Q: The target is an Hpt domain-containing protein from Calditrichota.

Target sequence: MADKLLDYNDALERLGGDEEFLNELLEELLGQVDENLSQIEQALKSQDYENLKSLAHSLKGASANLNVTRMATHFMELEKRGSEHNIAGADDLLQRVKTDRDELAAFLQRN

Starting minibinder: VSIEEILDVFKELAEVAKEDPHQAGFVELHIKNIANSYSGGASDEVLKRQLKAAKEFIEIWKEYN

A model of the two together, with the target as the first chain:
Amino acid sequence: MADKLLDYNDALERLGGDEEFLNELLEELLGQVDENLSQIEQALKSQDYENLKSLAHSLKGASANLNVTRMATHFMELEKRGSEHNIAGADDLLQRVKTDRDELAAFLQRN
Amino acid sequence: VSIEEILDVFKELAEVAKEDPHQAGFVELHIKNIANSYSGGASDEVLKRQLKAAKEFIEIWKEYN
């Protein structure tokens, strides 16, 4: 379903073709993910479900806003774990987010 | 595009950053983009597209909150 990390062309159309601005927004998203990954990991280790839910919710919205749909789905699943007080499979979801982050970074470095 | 219309959108953007500080970087980028275009004499068509993009950002944020 969300096999593609990001629908770049649709995001670009929404911005009226302003590729420079879209790339600035994507760089901000990458920075937000990098800044918060350790906090999400810490929340999982300490079972801080409220912080896990809050961080994942924010990054889900930011990812979805920029059509980074696969990453938004993974944050949605992390948010769900926080809401349900259930960490089953959350380590795997964190790894998937790290993979998404690496793919986003590689995408942005191609130019 | 009037300055009042732009300032109304900026006010909404600021409220997003106030309620969710994680959004502050995205809000800043939208504000700078519009302000630079306005001061640089961008056409109404460019400004309307930029305002629309900022409003969509706000609406998507509201859908998740």
């Amino acid at each position: 379903m969300a096999d593609k990390l990001l629908d770049y062309n649709d995001a670009l159309e929404r911005l009226g073709g302003d590729e420079e601005f879209l790339n600035e927004l994507l760089e901000e998203l990458l920075g937000q993910v990098d800044e918060n990954l350790s906090q999400i990991e810490q929340a999982l280790k300490s079972q801080d479900y409220e912080n896990l839910k809050s961080l994942a919710h924010s990054l889900k919205g930011a990812s979805a806003n920029l059509n980074v749909t696969r990453m938004a789905t993974h944050f949605m699943e992390l948010e769900k774990r926080g809401s349900e007080h259930n960490i089953a499979g959350a380590d795997d979801l964190l790894q998937r987010v790290k993979t998404d982050r690496d793919e986003l970074a590689a995408f942005l470095q191609r130019n | 595009v009037s300055i009042e219309e732009i300032l109304d959108v900026f006010k909404e953007l600021a409220e997003v950053a106030k309620e969710d500080p994680h959004q502050a970087g995205f809000v800043e980028l939208h504000i700078k983009n519009i302000a630079n275009s306005y001061s640089g004499g961008a056409s109404d068509e460019v400004l309307k597209r930029q305002l629309k993009a900022a409003k969509e950002f706000i609406e998507i944020w509201k859908e998740y909150n």

All structures and binding effects discussed here come from prediction, not measurement.

The first trial changes L to F at position 29, in the binder's second helix, where leucine rests against target F21, E24, L25 and E28. How would affinity compare with the start?

A: Predicted affinity is far lower. The binder cannot be placed reliably on the target, so its new contacts are unknown. The ring may be too bulky for this spot.

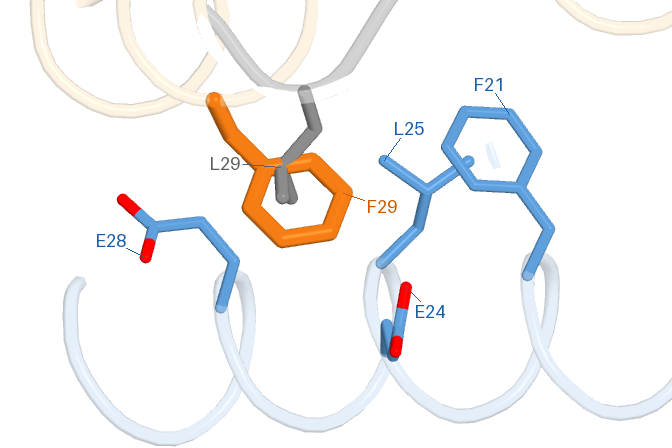
L to F at position 29 beside target F21, E24, L25 and E28, with the old side chain gray, the new one orange and target residues blue. Throughout, dashed lines are the polar contacts of just the one model drawn; a bond that most other predictions lack is treated as absent in the text.

Q: Binder F57, in the third helix, touches target N65 and makes a backbone hydrogen bond to it. Would I regret ordering F to N at position 57?

A: Probably, since predicted binding gets worse. Asparagine hydrogen-bonds to target N65, but the packing goes, as does binder Q23's hydrogen bond to target S58. A polar contact seems a poor substitute for the ring's broad surface.

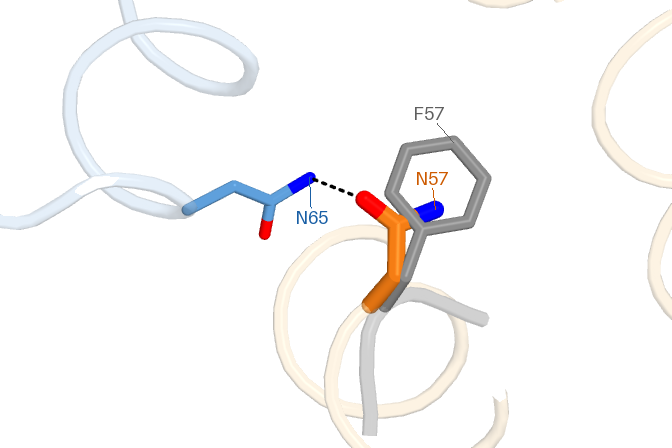
F to N at position 57, with target N65.

Q: Binder F26, in the second helix, lies against target E28, L29, Q32 and A62. Does F to I at position 26 bind better or worse?

A: Worse, with a drop in modelled binding. Isoleucine touches only target E28, and binder Q23 loses its bond to target S58. The shorter, branched side chain probably cannot span the patch that the ring covers.

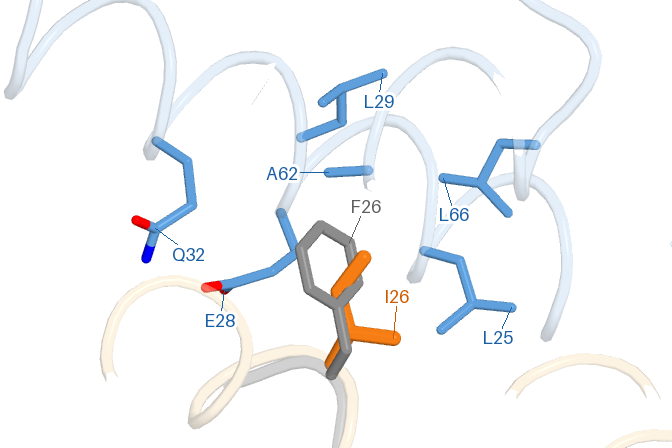
F to I at position 26, with target E28, L29, Q32 and A62.

Q: Earlier in that helix, binder H22 touches target S58 and makes a backbone hydrogen bond to target Q32. Would H to R at position 22 help or hurt the interaction?

A: Neither, really, in the prediction, so histidine stays. Arginine keeps the backbone bond and leans on target L55 instead of S58. Binder F26 gains contact with target L66, while binder D20 loses its hydrogen bond to target S58. These changes may cancel.

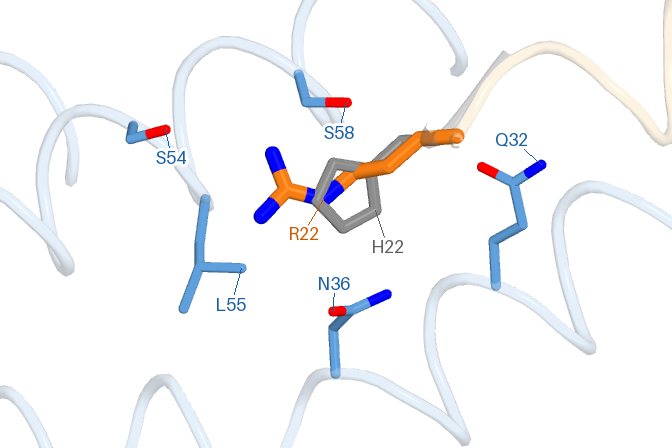
H to R at position 22, with target Q32, L55 and S58.

Q: Binder Y64, at the end of the third helix, covers target K60, G61 and A64, with a backbone hydrogen bond to target H57. Does Y to H at position 64 help or hurt?

A: Neither, as computed, and the edit is not kept. Histidine retains the backbone bond and the contact with target G61, though the other packing and binder Q23's bond to target S58 disappear. The full reach of tyrosine appears dispensable.

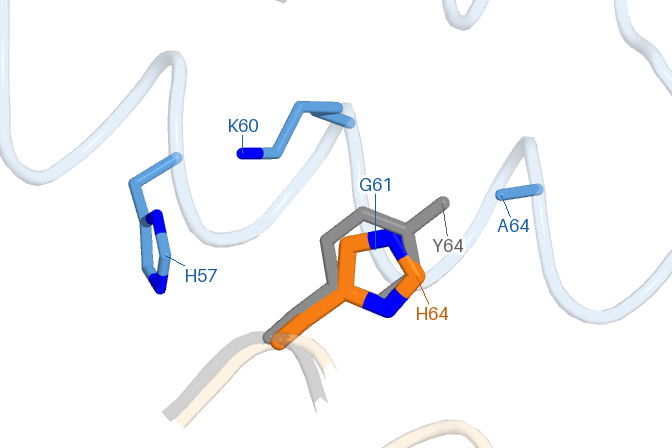
Y to H at position 64, with target H57, K60, G61 and A64.

Q: Binder E56, in the third helix, forms a salt bridge with target R14. Imagine changing only E to P at position 56. How would affinity compare?

A: It is predicted to be lower. Proline makes no lasting target contact, binder F57 loses its backbone bond to target N65, and binder Y64 leaves target G61. Proline lacks a backbone amide hydrogen and may distort the helix, so the lost salt bridge need not be the whole cause.

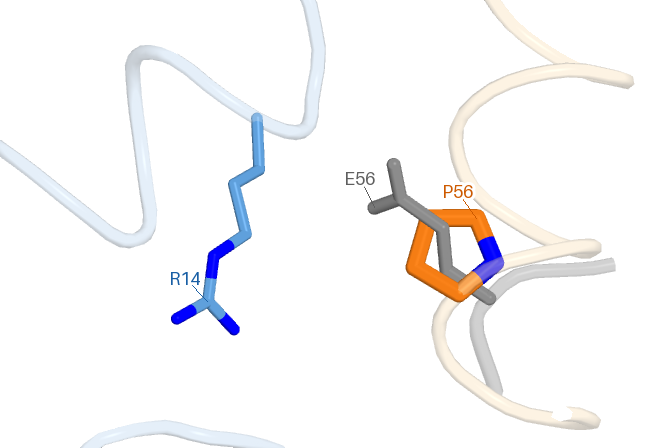
E to P at position 56, with target R14.

Q: Binder N33, in the second helix, sits against target F21. Is N to S at position 33 something I'd regret ordering?

A: Probably, as binding is expected to weaken. Serine still touches target F21, but binder D20 and Q23 both lose their bonds to target S58. The local contacts do not explain the decline.

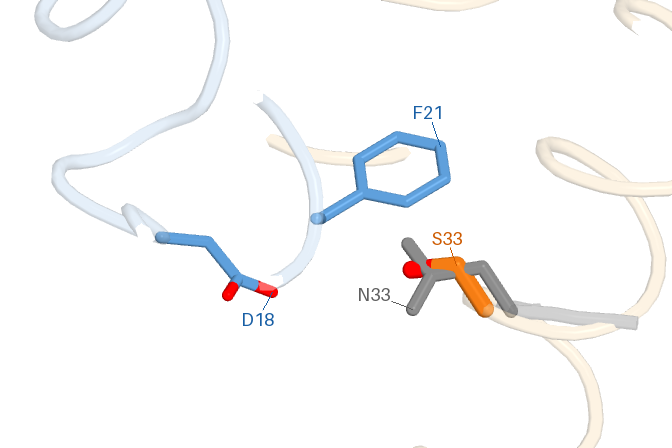
N to S at position 33, with target D18 and F21.

Q: I'm considering F to Y at position 26, where the ring meets target E28, L29, Q32 and A62. Better or worse?

A: Predicted binding is about the same, so phenylalanine stays. Tyrosine keeps those contacts and adds a hydrogen bond to target Q32, while binder Q23's bond to target S58 goes. The shared ring probably does most of the work.

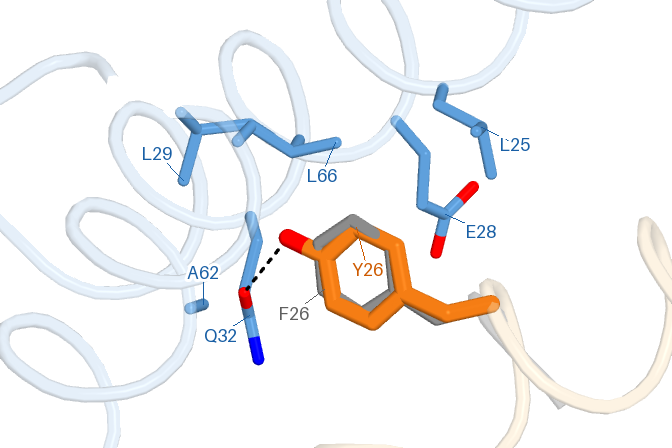
F to Y at position 26, with target E28, L29, Q32 and A62.

Q: Would F to V at position 26, replacing the ring on that same patch, help or hurt?

A: It is predicted to hurt. Valine reaches only target L25. Binder H22 gains a hydrogen bond to target N36, and binder Q23 loses its bond to target S58. Like isoleucine, valine suggests that being hydrophobic is not enough without the ring's shape.

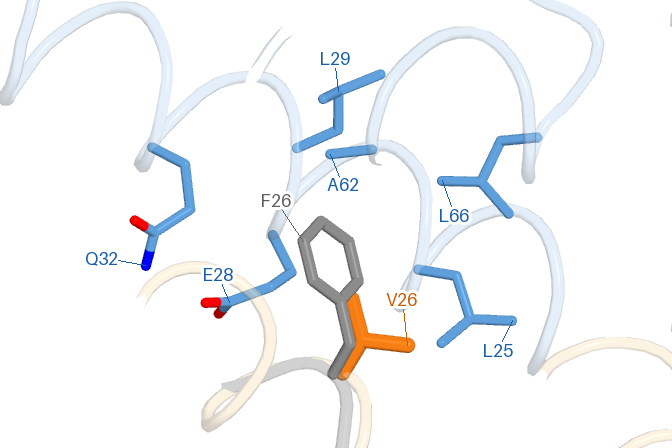
F to V at position 26, with target L25, E28, L29, Q32 and A62.

Q: Binder H30, in the second helix, leans on target F21. Does H to T at position 30 help or hurt?

A: It hurts modelled binding. Threonine only grazes target F21, and binder Q23's bond to target S58 is again missing. The smaller side chain likely leaves the target's ring poorly covered.

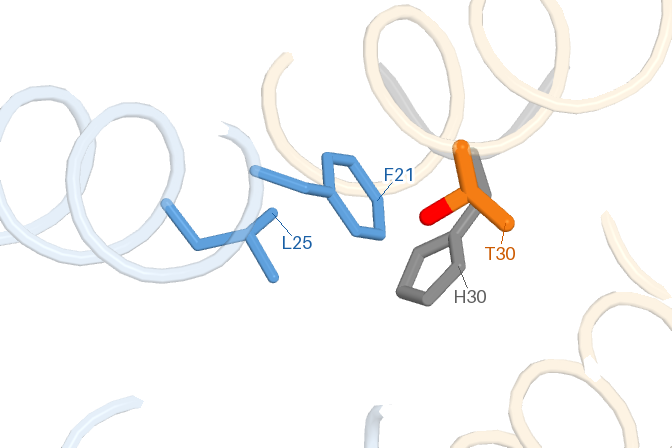
H to T at position 30, with target F21 and L25.

Q: Suppose the only edit is L to V at position 29, where leucine contacts target F21, E24, L25 and E28. How would affinity compare?

A: Computed affinity is far lower. Valine misses target E28 while keeping the other contacts, and binder D20 and Q23 lose their bonds to target S58. Valine is shorter and less comfortable in a helix. Since the larger phenylalanine also fares badly, this site seems to need leucine's particular fit.

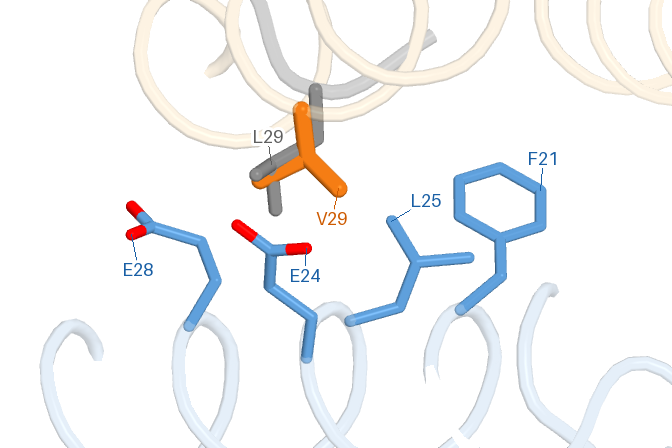
L to V at position 29, with target F21, E24, L25 and E28.

Q: Would I regret N to F at position 33, replacing the asparagine that touches target F21?

A: Probably, because predicted binding worsens. Phenylalanine contacts target D18, E20, F21 and E24, and binder R49 and Y64 newly pack against target G16 and H57, respectively. However, binder D20 and H22 lose their contacts with target S58, and binder L29 leaves target E28. A bulky nonpolar ring among acidic residues may shift the binder unfavorably.

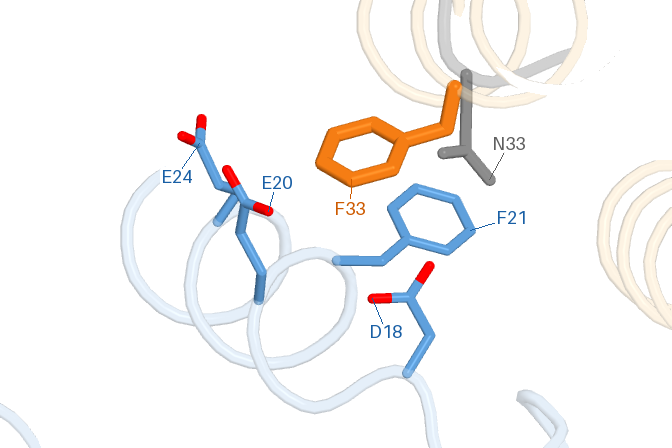
N to F at position 33, with target D18, E20, F21 and E24.

Q: Next is H to F at position 30, where histidine rests on target F21. Does it bind better or worse than the best design so far?

A: Better: predicted binding improves, and this edit is carried forward. Phenylalanine touches both F21 and L25 on the target. A larger, nonpolar ring probably suits this hydrophobic pair better than polar histidine does.

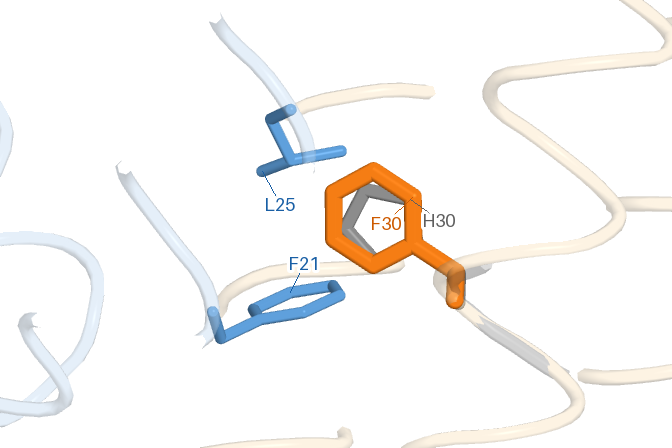
H to F at position 30, with target F21 and L25.

Q: With binder F30 in place, would N to K at position 33 help or hurt? The asparagine still touches target F21.

A: Neither, by the prediction, so asparagine stays. Lysine keeps that contact and forms a salt bridge with target D18, while binder L29 loses touch with target E24. The bridge may gain little because both charges give up contact with water.

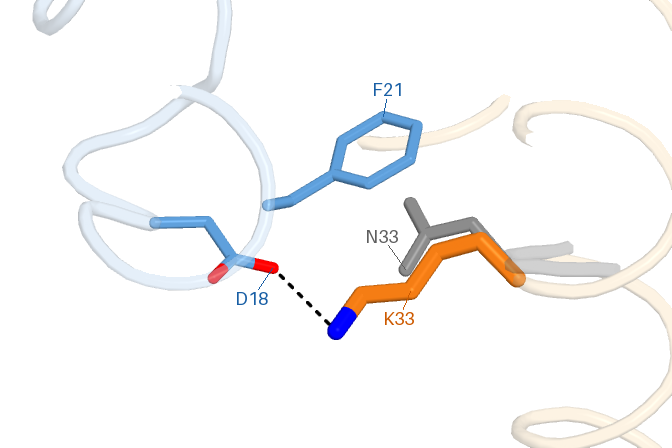
N to K at position 33, with target D18 and F21.

Q: Binder F30 now covers target F21 and L25. Does F to S at position 30 help or hurt?

A: It hurts predicted binding greatly. Serine scarcely reaches target F21 and loses L25. As with threonine, a small polar side chain apparently cannot bury this hydrophobic surface.

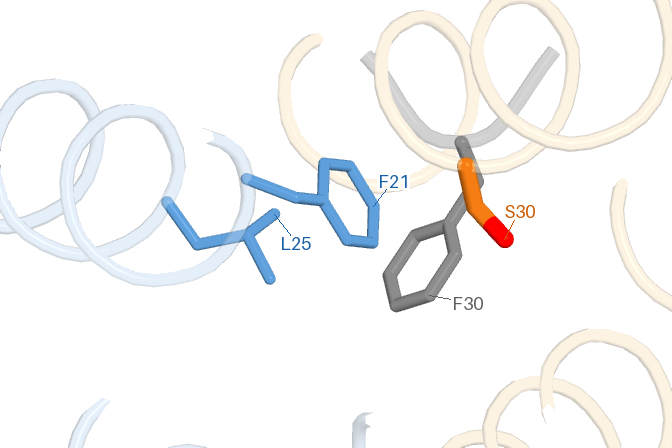
F to S at position 30, with target F21 and L25.

Q: In the best design so far, binder F26 contacts target L25, E28, L29, Q32 and A62. How would affinity compare after F to H at position 26?

A: Expected affinity is roughly unchanged, and phenylalanine stays. Histidine lies against target L25, E28, L29 and L66 and hydrogen-bonds to the backbone of L25, while binder F30 gains contact with target L15. This supports the idea that a flat ring matters here, even a polar one.

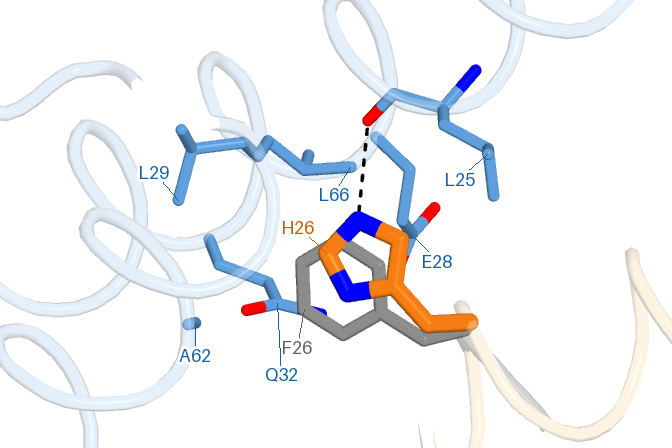
F to H at position 26, with target L25, E28, L29 and L66.

Q: Binder H22 still touches target S58, with its backbone bond to target Q32. Would I regret ordering H to I at position 22?

A: No, predicted binding improves greatly, and the edit is kept. Isoleucine gives up the backbone bond but nestles against target Q32, S58 and L59, and binder Q23 gains a hydrogen bond to the backbone of target S58. A compact hydrophobic side chain probably seats this end of the helix better, reaching a leucine that histidine and arginine both miss.

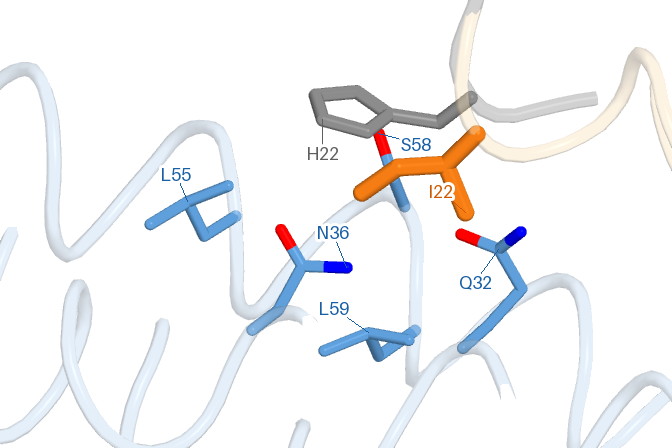
H to I at position 22, with target Q32, S58 and L59.

Q: Which design is best overall?

A: The one carrying H to F at position 30 and H to I at position 22, which is predicted to bind far better than the start, with a confidently modelled interface.

Its sequence is: VSIEEILDVFKELAEVAKEDPIQAGFVELFIKNIANSYSGGASDEVLKRQLKAAKEFIEIWKEYN

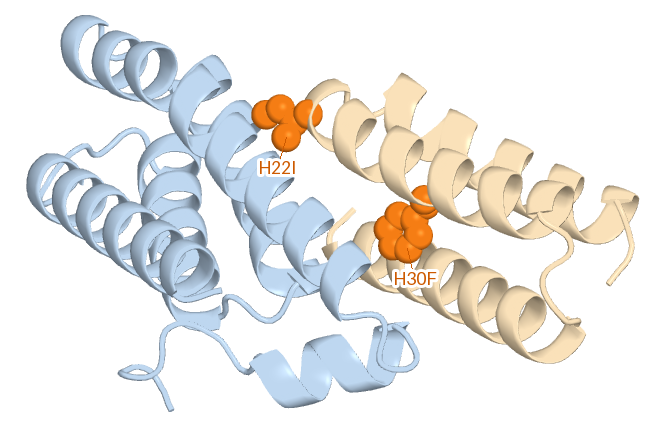
The final complex, with the target pale blue, the binder pale orange and the changed side chains, I22 and F30, as orange spheres.

Q: What does this target want from a binder?

A: The predictions favor a closely fitted, largely hydrophobic face on the binder's second helix. That means isoleucine at position 22 to reach target L59, a flat ring at 26 (phenylalanine, tyrosine or histidine), and leucine at 29 and phenylalanine at 30 against target F21 and L25. Position 33, near the target's acidic residues, accepts asparagine or lysine.

Around this core, binder D20 and Q23 hydrogen-bond to target S58. On the third helix, the predictions favor keeping binder F57 against target N65, while position 64 accepts tyrosine or histidine.

They argue against isoleucine or valine at 26, phenylalanine or valine at 29, small polar residues at 30, serine or phenylalanine at 33, proline at 56 and asparagine at 57. Here, a side chain that fits its patch appears to be worth more than an added hydrogen bond or salt bridge.